Mutating a minibinder against an archaeal OB domain-containing protein

The target was an OB domain-containing protein from Archaea.

Target sequence: MRQSKSTHRAKKTQAYRQKVSELVADSPVHRIELVLLRVYPRRMVYSDQYVGPVAAACGRDETGIVGVVLWNEQIEKVKVGDVLRIESGWCRSRNGELVVSTGKNGTMQILHR

Starting binder sequence: WLKRRRRARLERLFDEFFDAMFAFMRADASGGSISWDSLSEEQQERKLEIFAEAFVYFFFGLPDDDDE

Predicted starting complex, target first:
Amino acid sequence: MRQSKSTHRAKKTQAYRQKVSELVADSPVHRIELVLLRVYPRRMVYSDQYVGPVAAACGRDETGIVGVVLWNEQIEKVKVGDVLRIESGWCRSRNGELVVSTGKNGTMQILHR
Amino acid sequence: WLKRRRRARLERLFDEFFDAMFAFMRADASGGSISWDSLSEEQQERKLEIFAEAFVYFFFGLPDDDDE
């Protein structure tokens, strides 16, 4: 007979998943999962802060649509329809419109397909 | 010196062009009357150039680490 779990304080040790409606501009995004709706053609950037390709994209969850920025090899890994997970990313905004990305230190993985 | 001029130029573009661009992306993704594929090649190129530079500033060159 299986008994209770052995974890204590599991809520503190688990990653919380934010929803689009809960995003806060200019703040870290701990973990968000989005269905990719659109990926725009990439462009190369040559700047002091970053050298490489950048592509805009759009993603959604059950609460809304948000802009997504893809960097470098992330661009080639994704297809429209994929479910992406971004962890330790950032949320930025302009006039109430939000965009998220991994930024410098975050990670992205494809959960589906 | 040149970096400051470039920053000032991008800030003006942010105020006048970038806002419409996020609204455009939301409308395009929602299947509205405006879509990316209906834009001319010149219109597409202009948007992509602005996106790439703005996004680098948003996430790599602006105070996304706080206190800058």

All structures and effects on binding described here are computational predictions, not measurements.

Trial 1. Predicted binding strength for the W36Y variant was about level with the running best, the starting design, so the mutation was not kept. Trp36, in the loop between the binder's two helices, packed against the target's Arg38, Tyr40 and Pro41. Tyrosine reached the same residues, which suggested that a smaller aromatic ring could stand in for the indole.

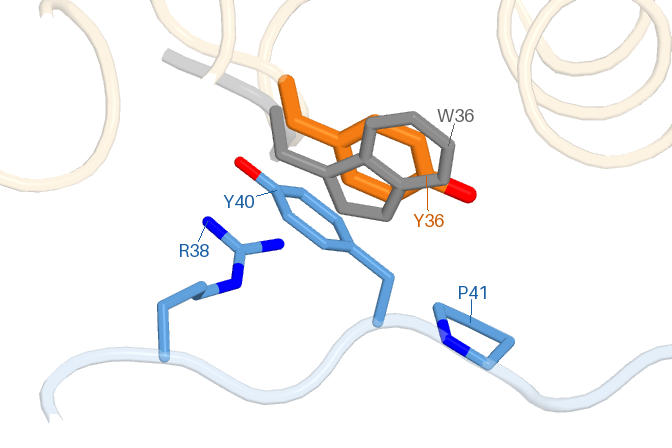
W36Y beside target Arg38, Tyr40 and Pro41, with the old side chain in gray, the new one in orange and target residues in blue. These views use one predicted model apiece and draw its polar contacts as dashes; only those that persist from model to model count as bonds in the text.

Trial 2. With D15F and F55Q, the binder was predicted to rank alongside the running best, which stayed in place. In helix 1, Asp15 had formed a salt bridge with the target's Arg94, whereas phenylalanine found no steady partner. In helix 2, Phe55 had covered the target's Val54, Ala56 and Val69, and the polar glutamine retained only Val69. The contacts would have suggested a loss, so neither that salt bridge nor the ring at 55 seemed indispensable.

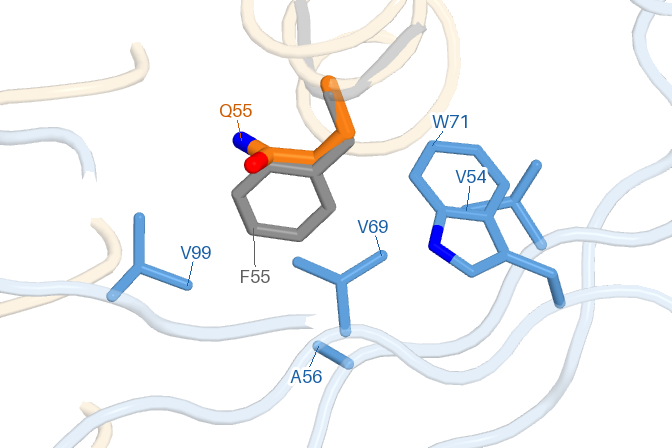
F55Q with target Val54, Ala56, Val69, Trp71 and Val99.

Trial 3. D19A with F58L raised the predicted affinity, and the pair became the running best. Asp19 in helix 1 had hydrogen-bonded to the target's Asn95, which alanine hardly reached. In helix 2, Leu58 preserved the backbone hydrogen bond and packing that Phe58 had made with the target's Arg92, but in this model no longer lay against Arg94. The binder's Phe14 also lost touch with Arg94, and its Trp36 with Pro41. These losses did not explain the improvement, and neither mutation could be credited alone.

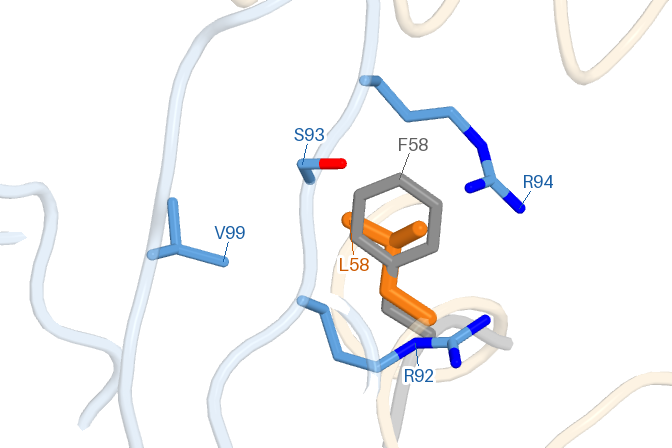
F58L with target Arg92, Ser93, Arg94 and Val99.

Trial 4. The variant carrying M25Y and V56T was predicted to bind more weakly than the running best and was dropped. Tyr25 in helix 1 kept methionine's contact with the target's Cys58 and added Ile65. Val56 in helix 2 had packed against the target's Val45 and Tyr50, but threonine only grazed Val45 and Ser47. Nearby, the binder's Phe55 lost Ala56 and Phe59 lost Val100, although Phe51 gained contacts. Putting a hydroxyl in place of a methyl on a hydrophobic patch was a plausible cost, but the bulkier residue at 25 could also have contributed.

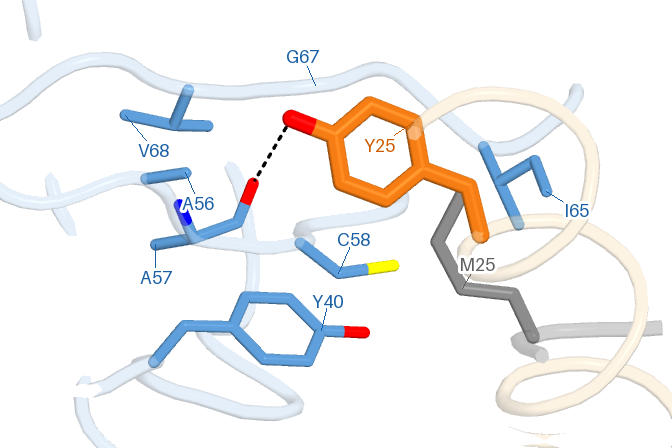
M25Y with target Tyr40, Cys58, Ile65 and neighboring residues.

Trial 5. With E45G and F59L, both in helix 2, the binder was expected to rank with the running best, and neither was retained. Glycine gave up Glu45's salt bridge to the target's Arg43. Phe59 had sat among the target's Val69, Trp71, Trp90, Arg92, Val99, Val100 and Ser101, while leucine touched only Trp71 and Gly103. Elsewhere, the binder's Ala29 picked up Leu37 and Cys58, and Trp36 regained Pro41. Those gains may have compensated, but the contacts did not really explain why so much lost packing mattered so little.

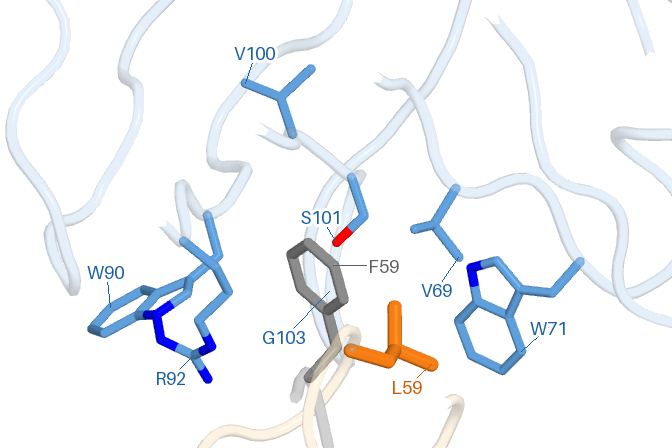
F59L with target Val69, Trp71, Trp90, Arg92 and neighboring residues.

Trial 6. W36Y with E45D left the computed affinity about where it was, and the running best stood. Tyr36 packed on the target's Arg38 and Tyr40, as tryptophan did, and also on Pro41. Asp45, though one methylene shorter than glutamate, still formed the salt bridge with Arg43. Both mutations preserved the chemistry of their sites, consistent with the neutral result for W36Y alone.

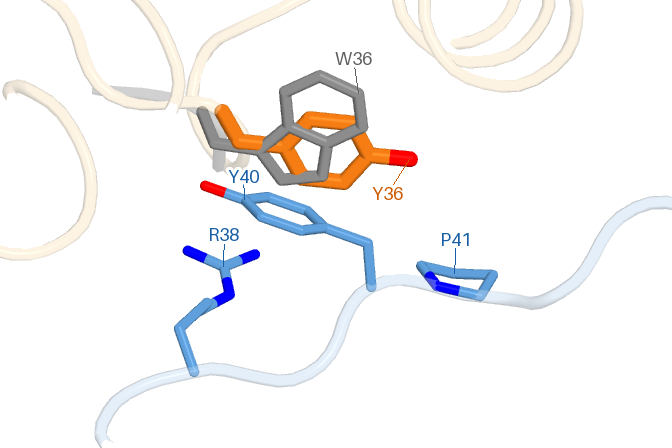
W36Y with target Arg38, Tyr40 and Pro41.

Trial 7. Predicted binding for the W36F variant was stronger than for the running best, and it was carried forward. Phenylalanine kept the loop's packing against the target's Tyr40 and let go of Arg38. As the only mutation, it accounted for the gain, though no new contact showed why. Since tyrosine had been neutral here, a compact ring with no polar group may simply have suited the surface of Tyr40 better.

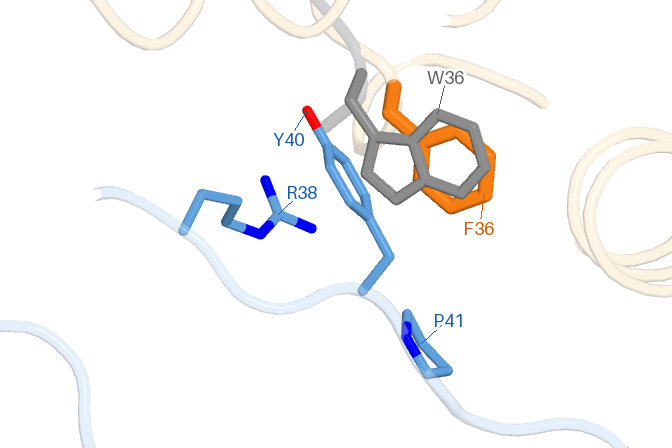
W36F with target Arg38, Tyr40 and Pro41.

Trial 8. With D28E and E53L, the binder was predicted to rank above the running best, and both were adopted. Asp28 in helix 1 had made a salt bridge with the target's Arg38 and a hydrogen bond to Tyr40. Glutamate kept both, and its longer side chain also packed against Tyr40. Position 53 in helix 2 only brushed the target's Val45, whether glutamate or leucine. The extra packing offered one explanation, but glutamate also favors helices more than aspartate does, and a contribution from Leu53 could not be excluded.

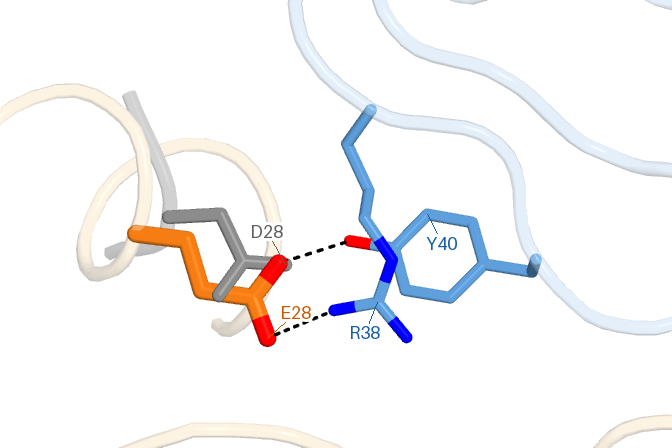
D28E with target Arg38 and Tyr40.

Trial 9. F17Y lowered the predicted affinity and was discarded. Neither residue at this helix 1 position made steady contact with the target, yet the interface shifted. The binder's Phe36 and Phe51 gained contacts around the target's Tyr40, while Phe22 lost Leu98, Phe55 lost Val54 and Phe60 lost Lys104. The effect was presumably indirect, perhaps because the added hydroxyl disturbed the binder's own packing.

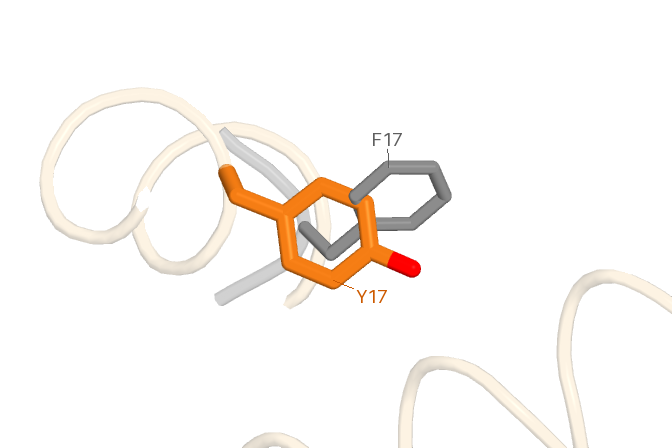
F17Y, with no target residue close enough to be drawn.

Trial 10. The variant with F14L and R26E, both in helix 1, was predicted to bind far more weakly, so the running best was unchanged. Position 14 was only marginally in touch with the target's Arg94, before and after. Arg26, however, had formed a salt bridge with the target's Glu97, and glutamate put a negative charge beside that same carboxylate. Trading attraction for repulsion was the likeliest cause, although the charge reversal was not tested alone.

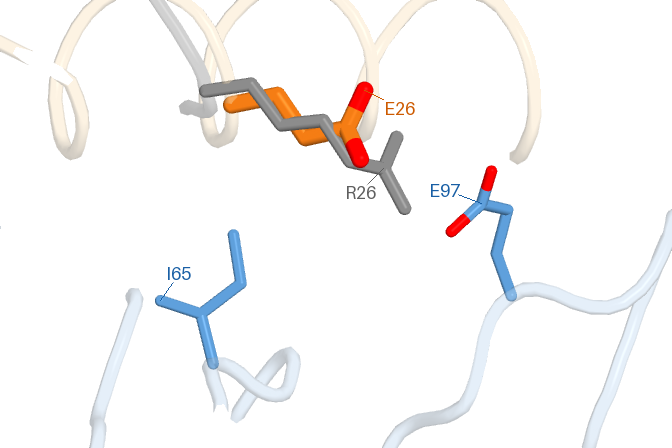
R26E with target Ile65 and Glu97.

Trial 11. With A19L and L58D, the binder was expected to rank below the running best, and the pair was set aside. Leu19 packed on the target's Asn95, which alanine had scarcely touched. Asp58 kept the backbone hydrogen bond and packing with Arg92, and made a salt bridge with Arg94, against which leucine packed in the running best. The contacts looked favorable and did not account for the decline. Possibly the new ion pair failed to repay the cost of partly burying a carboxylate, or of placing aspartate in a helix.

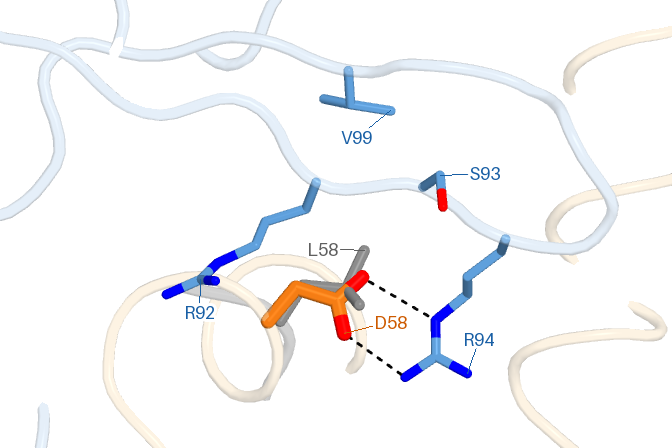
L58D with target Arg92, Ser93, Arg94 and Val99.

Trial 12. S35Y with F55I sharply reduced the predicted affinity, and neither was kept. Ser35 in the binder's loop had just grazed the target's Arg38, and tyrosine made no steady contact. Ile55 retained the target's Val54, Ala56 and Val69 and added Trp71, while the binder's Phe59 lost Val100. These modest changes did not explain so large a drop. Because glutamine had been tolerated at 55, loss of the ring was an unlikely cause. Isoleucine's branching near the backbone may have fitted poorly, or tyrosine may have upset the loop.

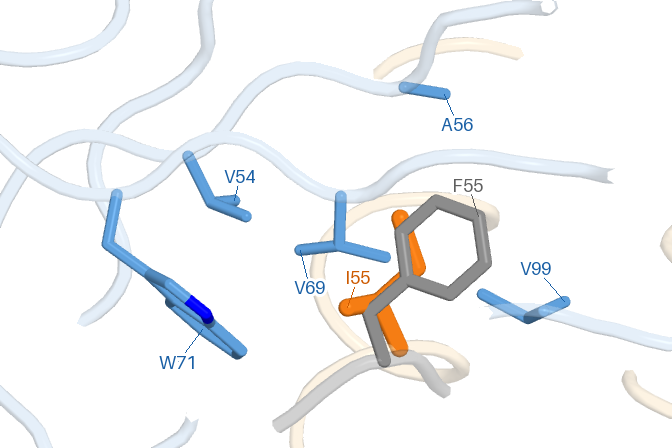
F55I with target Val54, Ala56, Val69, Trp71 and Val99.

Trial 13. Predicted binding for the F36A variant was far weaker than for the running best, and it was rejected. Phe36 had packed on the target's Tyr40, but with alanine the binder could not be placed reliably, so its contacts were uncertain. Tryptophan, tyrosine and phenylalanine had all been workable here. The loop therefore appeared to need a substantial side chain, whether to rest on Tyr40 or to hold its own shape.

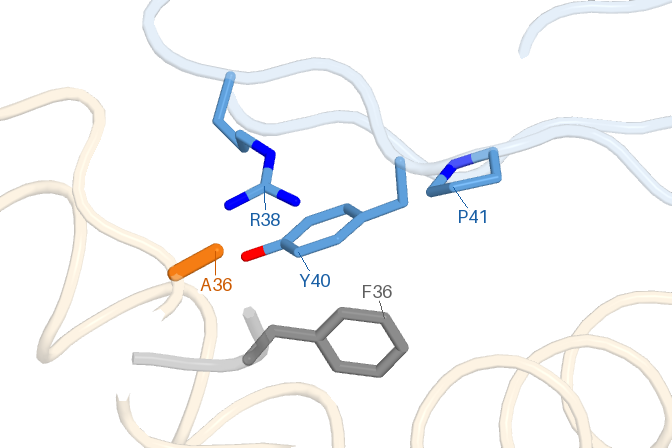
F36A, laid onto the earlier design's pose, with target Arg38, Tyr40 and Pro41.

Trial 14. With F18Y and F59W, the binder was predicted to rank below the running best, which was retained. Phe18 in helix 1 had packed on the target's Arg94 and Val99, and tyrosine kept only Arg94. Trp59 matched phenylalanine's contacts in the site around Trp71 and Trp90 and added a hydrogen bond to Ser101. That bond did not rescue the pair. The hydroxyl at 18 may have been unwelcome near Val99, or the indole too bulky.

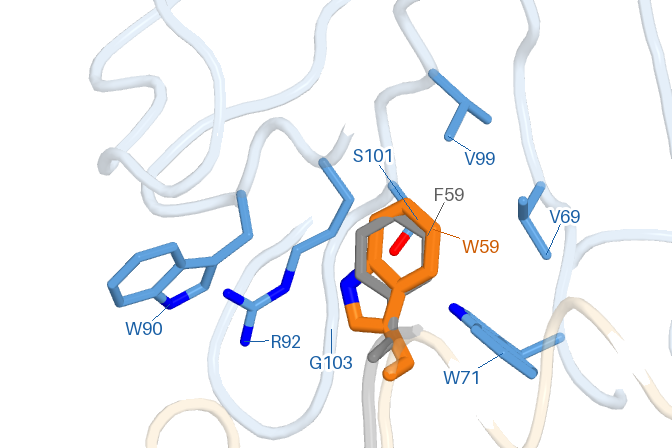
F59W with target Trp71, Trp90, Ser101 and neighboring residues.

Trial 15. A52H with F55L, both in helix 2, increased the computed affinity and gave a new running best. Ala52 had barely reached the target. Histidine packed on its Arg43, Val54, Ala55 and Ala56, and hydrogen-bonded to the backbone of Ala56. Leu55 kept Ala56 and Val69 and exchanged Val54 for Val99. The binder's Leu58 lost its backbone hydrogen bond to Arg92 but gained packing on Ser93. Histidine seemed to fill unused space while satisfying a polar group on the strand, and the smaller leucine may have made room for it, though their effects were not separated.

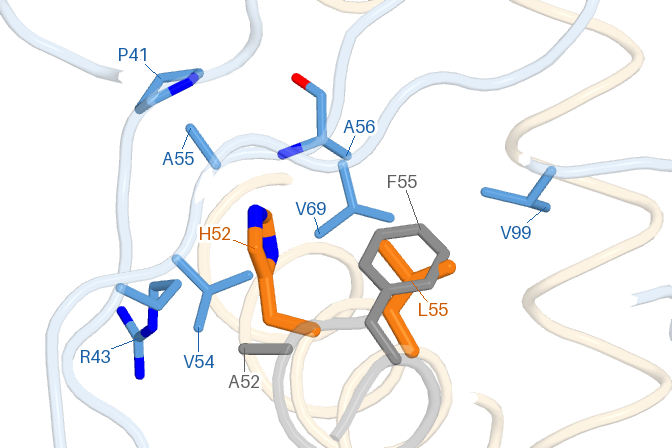
A52H and F55L with target Arg43, Val54, Ala55, Ala56, Val69 and Val99.

Trial 16. The variant carrying A29E and L48V was predicted to bind more weakly than the running best and was not kept. In helix 1, Glu29 packed on the target's Leu37 and Ile65, which alanine had only skimmed, and formed a salt bridge with Arg60. In helix 2, Leu48 had spanned the target's Pro41 and Arg43, but valine reached only Arg43. The shorter side chain, a poorer helix former, or the carboxylate placed against hydrophobic residues may have outweighed the new salt bridge.

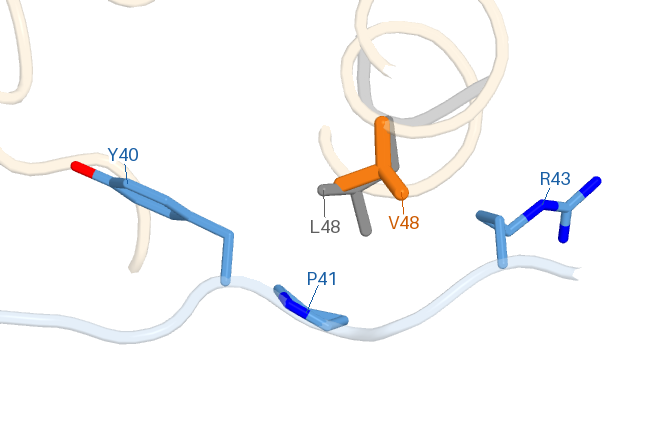
L48V with target Tyr40, Pro41 and Arg43.

The best design overall came from trial 15 and carried D19A, D28E, W36F, A52H, E53L, F55L and F58L. It was predicted to bind far better than the starting design, with a confidently modelled interface.

Final binder sequence: WLKRRRRARLERLFDEFFAAMFAFMRAEASGGSISFDSLSEEQQERKLEIFHLALVYLFFGLPDDDDE

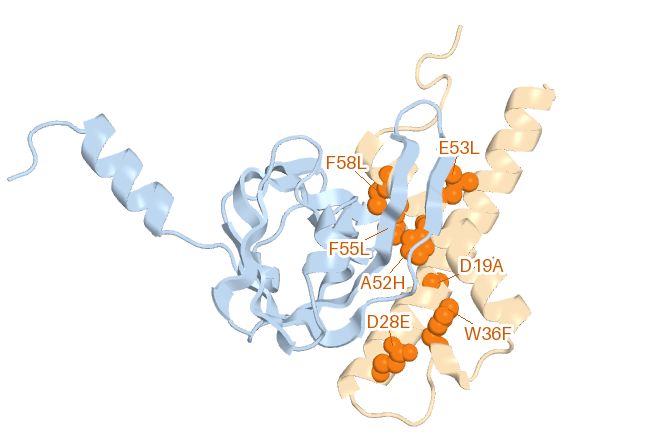
The whole final complex, with the target in pale blue, the binder in pale orange and side chains that differ from the start as orange spheres.

For this target, the predictions favored a largely hydrophobic helix 2 laid across the strands. Binder Leu48 covered the target's Pro41 and Arg43, Leu55 sat on Ala56, Val69 and Val99, Val56 met Val45, Tyr50 and Trp71, and Leu58 lay along Arg92 to Arg94. Phe59 occupied the site by Trp71 and Trp90, although a variant with leucine there held level. Within this face, the best design had a histidine at 52 that both packed and hydrogen-bonded to the target's backbone.

Around that face, the predictions favored an aromatic residue at binder position 36, preferably phenylalanine, against the target's Tyr40. They also favored a positive charge at 26 opposite Glu97 and glutamate at 28 to engage Arg38 and Tyr40. The salt bridges from binder positions 15 and 45 appeared more expendable.

The clearest things to avoid were alanine at 36 and tyrosine at 17, each tested alone, and probably a negative charge at 26. Paired mutations also cast doubt on tyrosine at 18, 25 or 35, glutamate at 29, valine at 48, isoleucine at 55, threonine at 56, aspartate at 58 and tryptophan at 59. An added salt bridge or hydrogen bond did not reliably improve predicted binding, and well-fitted packing with matched charges seemed the better guide.